Side-chain recognition of a RelE/ParE family toxin by an antibody Fv

The target was a RelE/ParE family toxin of a type II toxin-antitoxin system from the Chryseobacterium group, possibly a single domain of the protein. Its site lay mostly on helices, bordered by a strand near the N-terminus.

Target sequence: MFQIEWSVTASKQRAIALEFWIEHNKSQTYSKKIFKESLRFEKLLVKNPFLGQITDFYEVRRVLILKNFSMYYKILNNLILIVAFRDNRRNPNNLEIDK

Starting Fv: VH: EVQLQQSGPDLVKPGASVKISCKTSGYISIEDALHWVKQSHGKSLEWIGGIVLGIGYTSYNQKFKDKATMTVDKSSSTGYMELRSLTSEDSAVYYCTRVDGFFGRSVYFDYWGQGTLVTVSS VL: DIQMTQTTSSLSASLGDRVTITCSASQGIGRNLNWYQQKPDGTVKLLIYYTSNLQSGVPSRFSGSGSGTDYSLTISNLEPEDIATYYCQQSTIRTSTFGGGTKLEIK

The two are predicted to dock like this:
């Protein structure tokens, strides 16, 4: 059974996205939806680790969340490591991936 | 430093509800979570669920989803758990516990409240 | 649904002894195994997280080890304050399961 872990970088990136949309919308509703969908995709990845599209980054795959967010991951033995989380609308050119 | 202060013990009748409070201190990140744990007398610890403090997202142990409701009042840094339709099976000590950081990692409970005794008797 | 088993429910040892408490999982859990101490007054504290990391403020006589499905907590030099019940816990992203506990008593 695959385990899911989030890198420090990916966790910070998601937290930044959640905080932005709370402040922008003056509501938790959208950020709660973003968070919930990221957890739903963790379950999907456990069942099908190769679900995500191959990226230009070595051994990194990507799934799209709510059309506007990308969740990047590696498959390491029985571990799925989430290495980045990106809001595609805000900083499309600056992707940081933690090893 | 994080401290968790729970409300005092409750003696309640079958069929009633009880609401336990857990006030937290210290910095709260948007992804910090408050968790609740049950311990019946002489038994092991049993995870009830967790609530993400900054956004109110909840995750329940399936066993407790029809028994417990977790909420948070962000302005007072206080989490609540309401237990409904009480029976003698609900008599236990209930702990709140917290993890710093983000909900998406494997969690460990590094801060614990003192526990709240709930006694259900007729 | 991952079940955690502590087969020894009660353990007696002498001061200064090396004590080992074991815990097993129904399936592989990697490093996601934590240890807690519950004192007789009900106070609960984290001892070890992620199998082997010592929580701040916990004496160095406590250590954790294991992998796959089999884990242990070791107390290298038993002290009077170590009278407690010890629980292992697995915690995945959305679920958490505790072992049945091991009550440690000093002869």
């Amino acid at each position: 059974m695959f385990q899911i872990e989030w890198s420090v970088t990916a966790s910070k990136q998601r937290a930044i996205a959640l905080e932005f949309w709370i402040e922008h919308n003056k509501s938790q509703t959208y950020s709660k939806k973003i968070f919930k969908e990221s957890l739903r995709f963790e379950k999907l990845l456990v069942k099908n680790p190769f679900l995500g599209q191959i990226t230009d980054f070595y051994e990194v795959r990507r799934v799209l969340i709510l059309k506007n967010f990308s969740m990047y991951y590696k498959i390491l033995n029985n571990l799925i490591l989430i290495v980045a989380f990106r809001d595609n609308r805000r900083n499309p050119n600056n992707l940081e991936i933690d090893k | 430093e994080v401290q968790l202060q729970q409300s005092g013990p409750d003696l309640v009748k079958p069929g009633a509800s009880v609401k336990i409070s857990c006030k937290t201190s210290g910095y709260i990140s948007i992804e910090d979570a408050l968790h609740w744990v049950k311990q019946s007398h002489g038994k092991s610890l049993e995870w009830i669920g967790g609530i993400v403090l900054g956004i109110g997202y909840t995750s329940y142990n399936q066993k407790f989803k029809d028994k417990a409701t977790m909420t948070v009042d962000k302005s007072s840094s206080t989490g609540y758990m309401e237990l409904r339709s009480l029976t003698s099976e609900d008599s236990a000590v209930y702990y709140c516990t917290r993890v710093d950081g983000f909900f998406g990692r494997s969690v460990y409970f590094d801060y614990w409240g003192q526990g709240t005794l709930v006694t259900v008797s007729s | 649904d991952i079940q955690m088993t502590q087969t020894t429910s009660s353990l007696s040892a002498s001061l200064g002894d090396r004590v080992t408490i074991t815990c097993s999982a129904s399936q592989g859990i990697g490093r996601n195994l934590n240890w807690y101490q519950q004192k007789p007054d009900g106070t609960v504290k984290l001892l070890i997280y992620y199998t082997s990391n010592l929580q701040s403020g916990v004496p160095s006589r406590f250590s954790g080890s294991g992998s796959g499905t089999d884990y242990s907590l070791t107390i290298s030099n038993l002290e009077p304050e170590d009278i407690a019940t010890y629980y292992c816990q697995q915690s995945t992203i959305r679920t958490s399961t505790f072992g049945g506990g091991t009550k440690l008593e000093i002869k």

All structures and binding outcomes here came from prediction rather than measurement. Numbering runs sequentially along each chain. Binder residues are marked VH or VL, and unmarked residues belong to the target. Each mutant was made from, and compared with, the best design so far, called the reference.

1. VH Y57L replaced a CDR-H2 tyrosine that lay against the target's Lys32, Phe35, Lys36 and Leu39. Predicted affinity fell sharply, and no reliable pose emerged. Leucine probably could not cover the patch as a broad aromatic ring did.

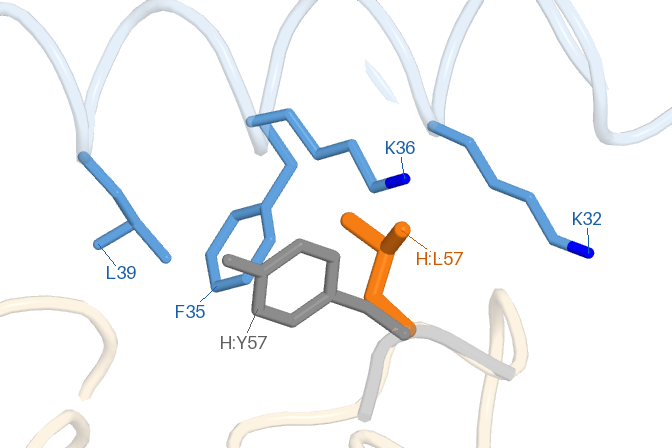
VH Y57L is shown by Lys32, Phe35, Lys36 and Leu39, with the old side chain gray, the new one orange and target residues blue. In every panel, a dashed line is a polar contact in that particular model; the discussion ignores those that don't recur across predictions.

2. VH Y57N put a small amide in place of the same ring. The mutant was predicted to bind far less strongly than the reference and could not be placed with confidence. Since neither aliphatic nor polar replacement served, the ring itself seemed to matter.

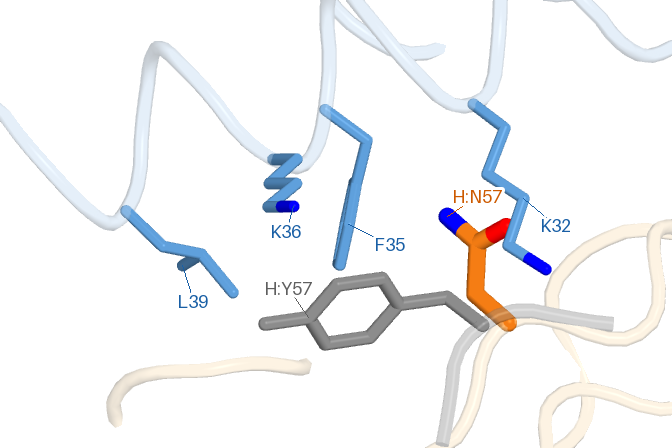
VH Y57N is overlaid on the earlier design's pose, beside Lys32, Phe35, Lys36 and Leu39.

3. VL R94L removed a CDR-L3 arginine that formed a salt bridge with Glu42, hydrogen-bonded to the Leu39 backbone, and packed against Leu39 and the like-charged Lys43. The substitution disfavored modelled binding and left the pose uncertain. A purely hydrophobic side chain may have suited these charged surroundings poorly.

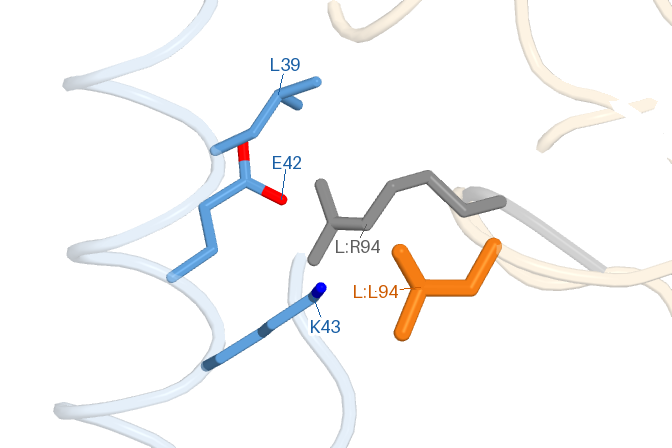
VL R94L is shown with Leu39, Glu42 and Lys43.

4. VH G54T added a branched side chain to a glycine whose backbone hydrogen-bonded to Gln28. Computed affinity dropped steeply, with no dependable pose. The loop may have needed a backbone conformation that glycine adopts more easily.

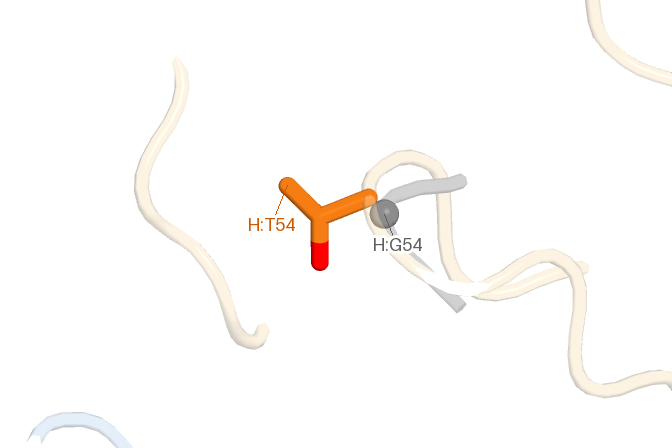
VH G54T is shown with no target residue near enough to draw.

5. VH I55T changed an isoleucine resting on Phe35. Binding appeared much weaker than the reference's in the prediction, and the complex was poorly defined. Threonine kept the branching but was shorter and polar, presumably a poor match for the phenyl ring.

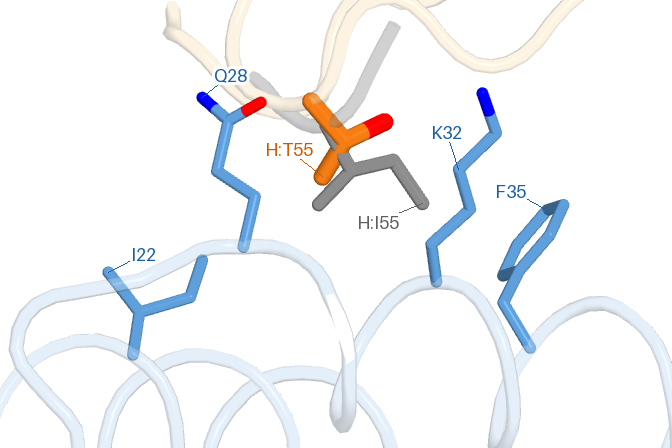
VH I55T is overlaid on the earlier design's pose, near Ile22, Gln28, Lys32 and Phe35.

6. VH G54F and VH G104S replaced the glycine bonded to Gln28 and another that grazed Trp6 and Arg14. Together they worked against predicted binding, and no trustworthy pose resulted. Their effects could not be separated, although the loss fitted a need for glycine at VH 54.

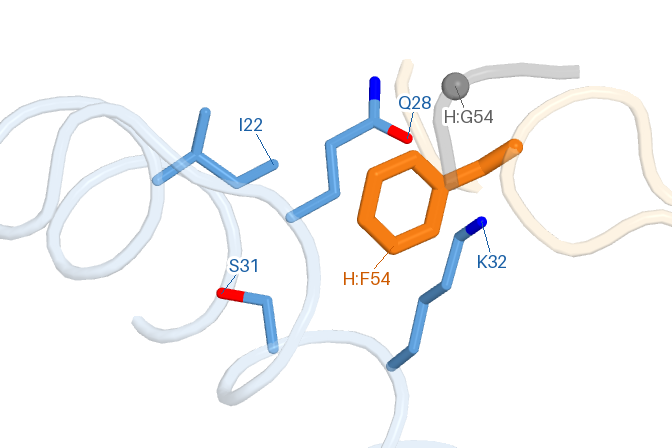
VH G54F is shown with Ile22, Gln28, Ser31 and Lys32.

7. VH E31Q neutralized a CDR-H1 glutamate that paired with Arg14 and packed against Ala15 and Leu18. Predicted affinity rose, and this mutant became the reference. The glutamine kept the packing and hydrogen-bonded to Arg14 and to Ser11, including its backbone. The VH Gly101 backbone also bonded to Ser11, and VH Phe102 reached Lys12. An amide, able to donate as well as accept hydrogen bonds, apparently served better than a charge.

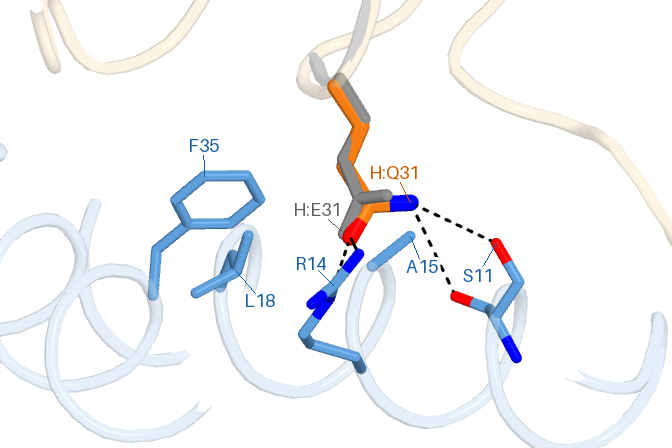
VH E31Q is shown with Ser11, Arg14, Ala15, Leu18 and Phe35.

8. VH F103N and VL I29V altered two marginal residues. The phenylalanine, originally against Phe35 and Leu39, now only skimmed Trp6, Ser7, Val8 and Ser11, while the isoleucine brushed Gln3. The mutant was expected to bind more strongly than the reference, and both substitutions were kept. The asparagine just reached Ser11 and the valine Gln3, contacts too slight to explain the gain or assign it to either.

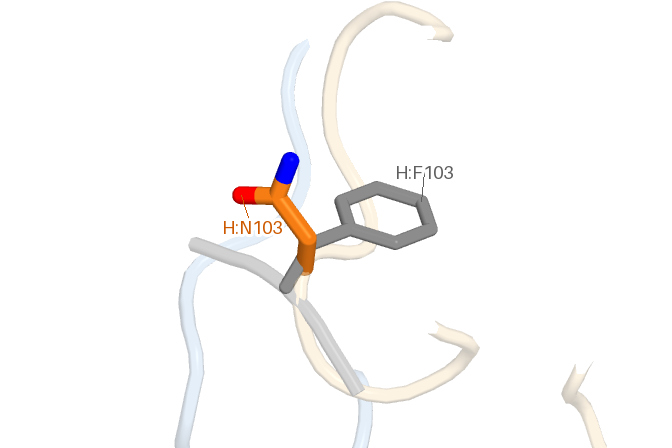
VH F103N is shown with no target residue within drawing distance.

9. VH Q31Y exchanged the glutamine that bonded to Arg14 and the Ser11 backbone and lay against Ala15 and Leu18. The substitution strongly disfavored computed binding, leaving no credible pose. The ring was probably too bulky and could not reproduce the amide's bonds.

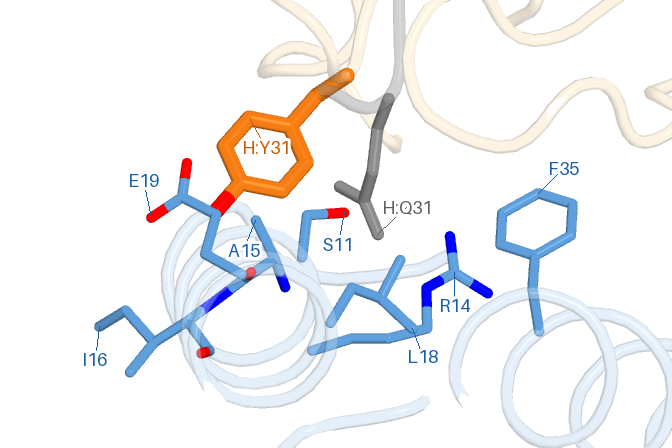
VH Q31Y is overlaid on the earlier design's pose, among residues including Ser11, Arg14, Ala15 and Leu18.

10. VH F102I replaced a CDR-H3 ring lying on Lys12 and Ala15. Modelled affinity went up, and the substitution was carried forward. Isoleucine retained the Lys12 contact, and its backbone hydrogen-bonded to Ser11. The smaller side chain may have let the loop settle closer to the helix.

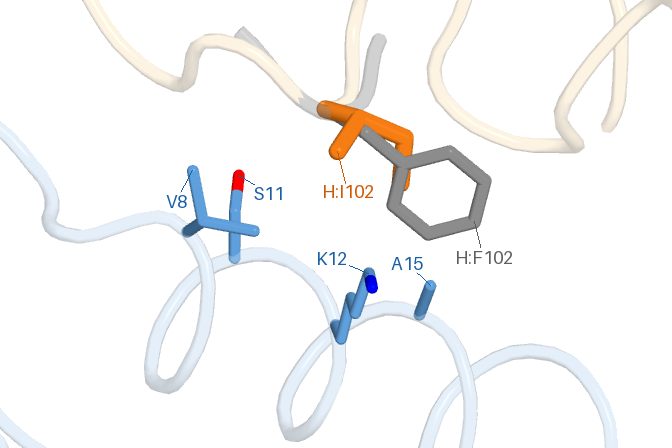
VH F102I is shown with Val8, Ser11, Lys12 and Ala15.

11. VH G104N and VL G28I enlarged glycines that lightly touched Trp6 and Ser11, and Met1 and Gln3, respectively. The mutant was predicted to bind about as strongly as the reference and was not kept. The asparagine found no steady partner and the isoleucine stayed peripheral, although VH Ile55 gained contact with Lys32. Neither new side chain seemed to add useful surface.

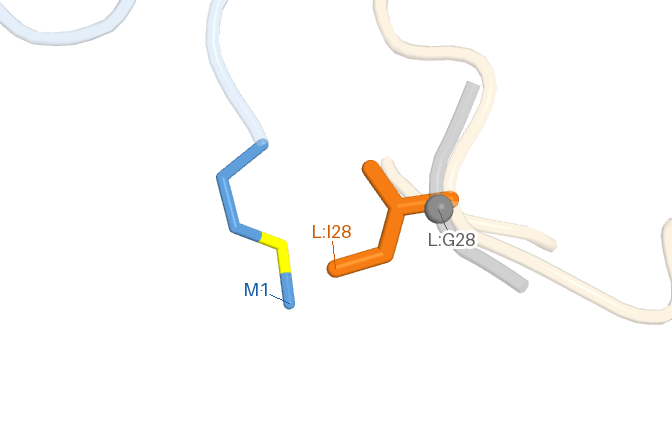
VL G28I is shown beside Met1.

12. VL R94D reversed the charge of the arginine that paired with Glu42, rested on Leu39 and now sat near the like-charged Arg14. Its influence on predicted binding was neutral, so the reference stood. The aspartate formed a salt bridge with Lys43, VH Arg105 took over Glu42, and VH Gln31 gained a bond to Ser11. Exchanging partners may have balanced the loss, suggesting that either charge could serve here.

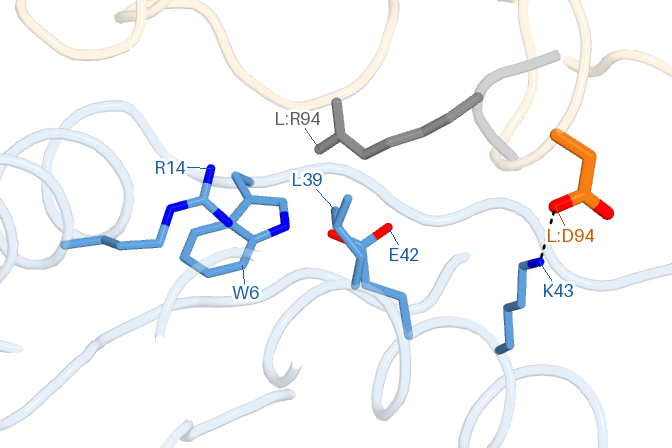
VL R94D is shown with Trp6, Arg14, Leu39, Glu42 and Lys43.

13. VL V29Q and VL G30Y changed neighboring CDR-L1 residues that made only glancing contact with Gln3. Computed affinity went down. The tyrosine packed against Gln3, and the glutamine stayed marginal. In CDR-L3, VL Ile93 shifted from Lys43 to Leu39, and VL Arg94 traded its Glu42 salt bridge for a bond to the Leu39 backbone. This rearrangement may have cost more than the new packing returned, but neither substitution was tested alone.

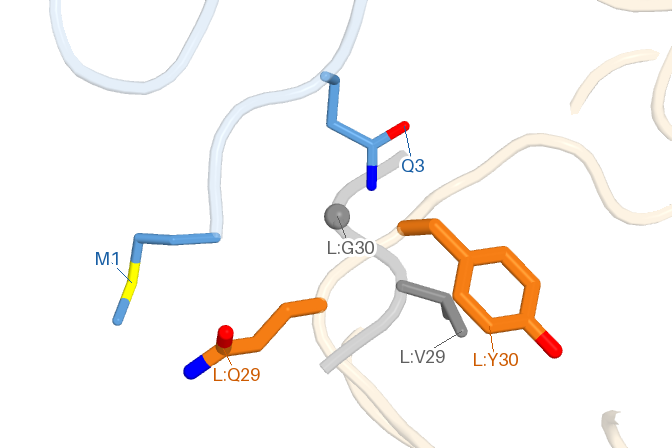
VL G30Y and VL V29Q are shown with Met1 and Gln3.

14. VH D110A, at an aspartate with no steady target contact, was combined with VL R94D, at the arginine by Arg14, Leu39 and Glu42. The mutant appeared in the model to bind more strongly than the reference, and replaced it. VL Asp94 packed against Leu39, VH Arg105 moved from Glu5 to pair with Glu42, and VH Gln31 gained a bond to Ser11. The contacts of VL Asn32 with Gln3 and VL Ile93 with Lys43 were lost. Because VL R94D alone had been neutral, the gain seemed to require VH D110A. The alanine made no steady contact and perhaps acted through the shape of CDR-H3.

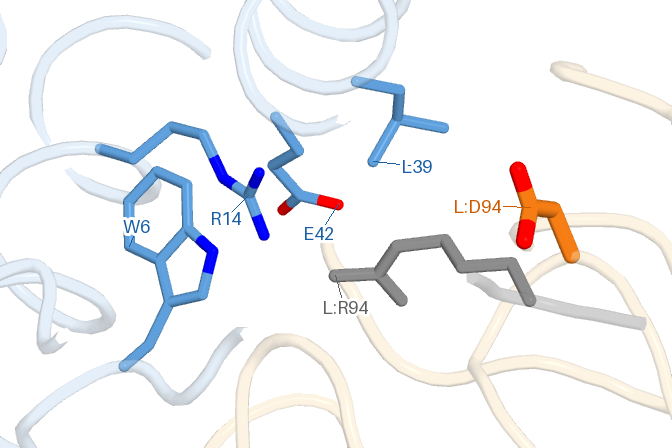
VL R94D is shown with Trp6, Arg14, Leu39 and Glu42.

15. VH I30V shortened an isoleucine spanning Ala15, Leu18, Glu19 and Ile22. The substitution had no clear effect on expected binding and was not retained. Valine lost Ile22 but held the rest, while VH Ile55 and VH Lys74 bonded to Gln28 in place of VH Gly54. These adjustments may have offset the smaller side chain.

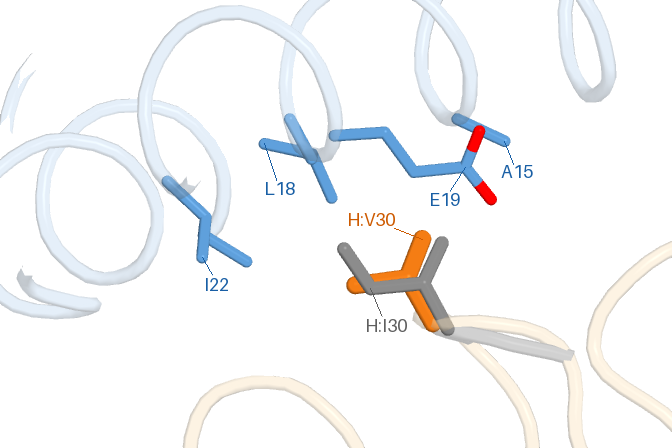
VH I30V is shown with Ala15, Leu18, Glu19 and Ile22.

16. VL G28N replaced a glycine whose backbone now hydrogen-bonded to Gln3. Predicted affinity stayed about level, and the reference was unchanged. Asparagine made the same backbone bond, so its side chain probably contributed little.

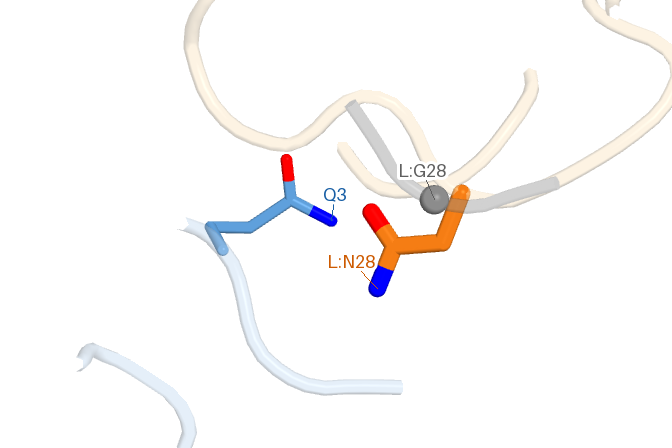
VL G28N is shown beside Gln3.

17. VH Q31E restored the original glutamate where glutamine bonded to Ser11 and Arg14 and packed against Ala15 and Leu18. The mutant was predicted to bind less strongly than the reference. It regained the Arg14 salt bridge and touched Phe35, but both it and VH Gly101 lost their bonds to Ser11. VH Ile55 also left Leu18, and VH Ile102 left Lys12. The Ser11 network again seemed worth more than the ion pair.

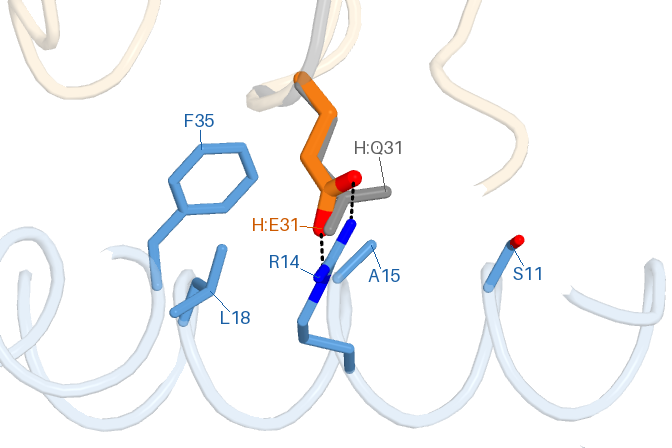
VH Q31E is shown with Ser11, Arg14, Ala15, Leu18 and Phe35.

18. VH I55F enlarged the isoleucine set against Leu18, Lys32 and Phe35. The substitution heavily disfavored modelled binding. The ring kept those partners and added Ile22 and Gln28, but VH Arg105 exchanged its packing on Ile4 and Glu42 for Leu39, and VH Ser106 lost its bond to Glu5. The extra bulk may have levered CDR-H3 out of position.

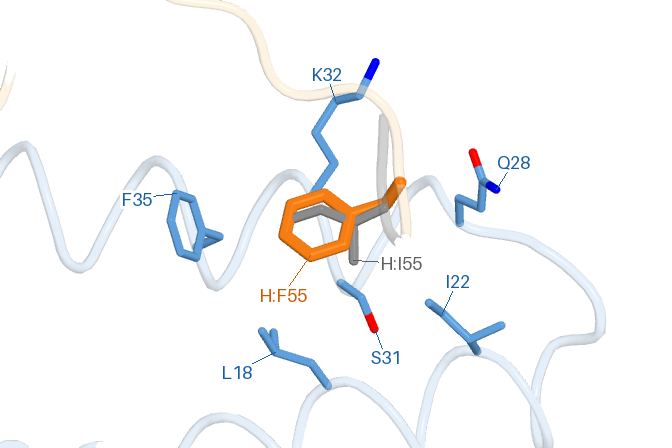
VH I55F is shown with Leu18, Ile22, Gln28, Ser31, Lys32 and Phe35.

The best design overall was mutant 14, carrying VH E31Q, F102I, F103N and D110A with VL I29V and R94D. Its interface was confidently modelled, and it was predicted to bind far better than the starting Fv.

Final Fv: VH: EVQLQQSGPDLVKPGASVKISCKTSGYISIQDALHWVKQSHGKSLEWIGGIVLGIGYTSYNQKFKDKATMTVDKSSSTGYMELRSLTSEDSAVYYCTRVDGINGRSVYFAYWGQGTLVTVSS VL: DIQMTQTTSSLSASLGDRVTITCSASQGVGRNLNWYQQKPDGTVKLLIYYTSNLQSGVPSRFSGSGSGTDYSLTISNLEPEDIATYYCQQSTIDTSTFGGGTKLEIK

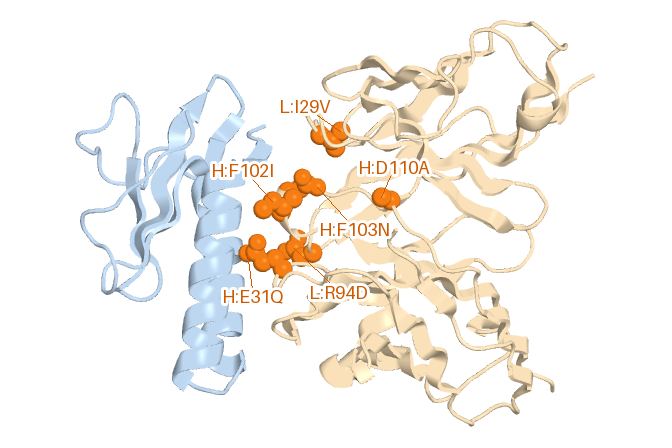
The final complex is shown with the target pale blue, the binder pale orange and side chains that differ from the start as orange spheres.

Taken together, the predictions favored a closely fitted CDR-H2 over the surface around Phe35: tyrosine at VH 57, a medium-sized hydrophobe such as isoleucine at VH 55, and glycine at VH 54 beside Gln28. Along the Ser11 helix they favored isoleucine or valine at VH 30, a neutral amide at VH 31, and isoleucine over phenylalanine at VH 102, with the CDR-H3 backbone bonded to Ser11.

Charges were more flexible. An arginine from either chain could pair with Glu42, and VL 94 accepted either charge, with aspartate preferred in combination with VH Ala110. VL 28 tolerated larger side chains without predicted benefit. The changes to avoid, on these predictions, were loss of the VH 57 ring, a side chain at VH 54, a smaller polar or an aromatic residue at VH 55, an acid or a ring at VH 31, leucine at VL 94, and the paired enlargement of VL 29 and VL 30.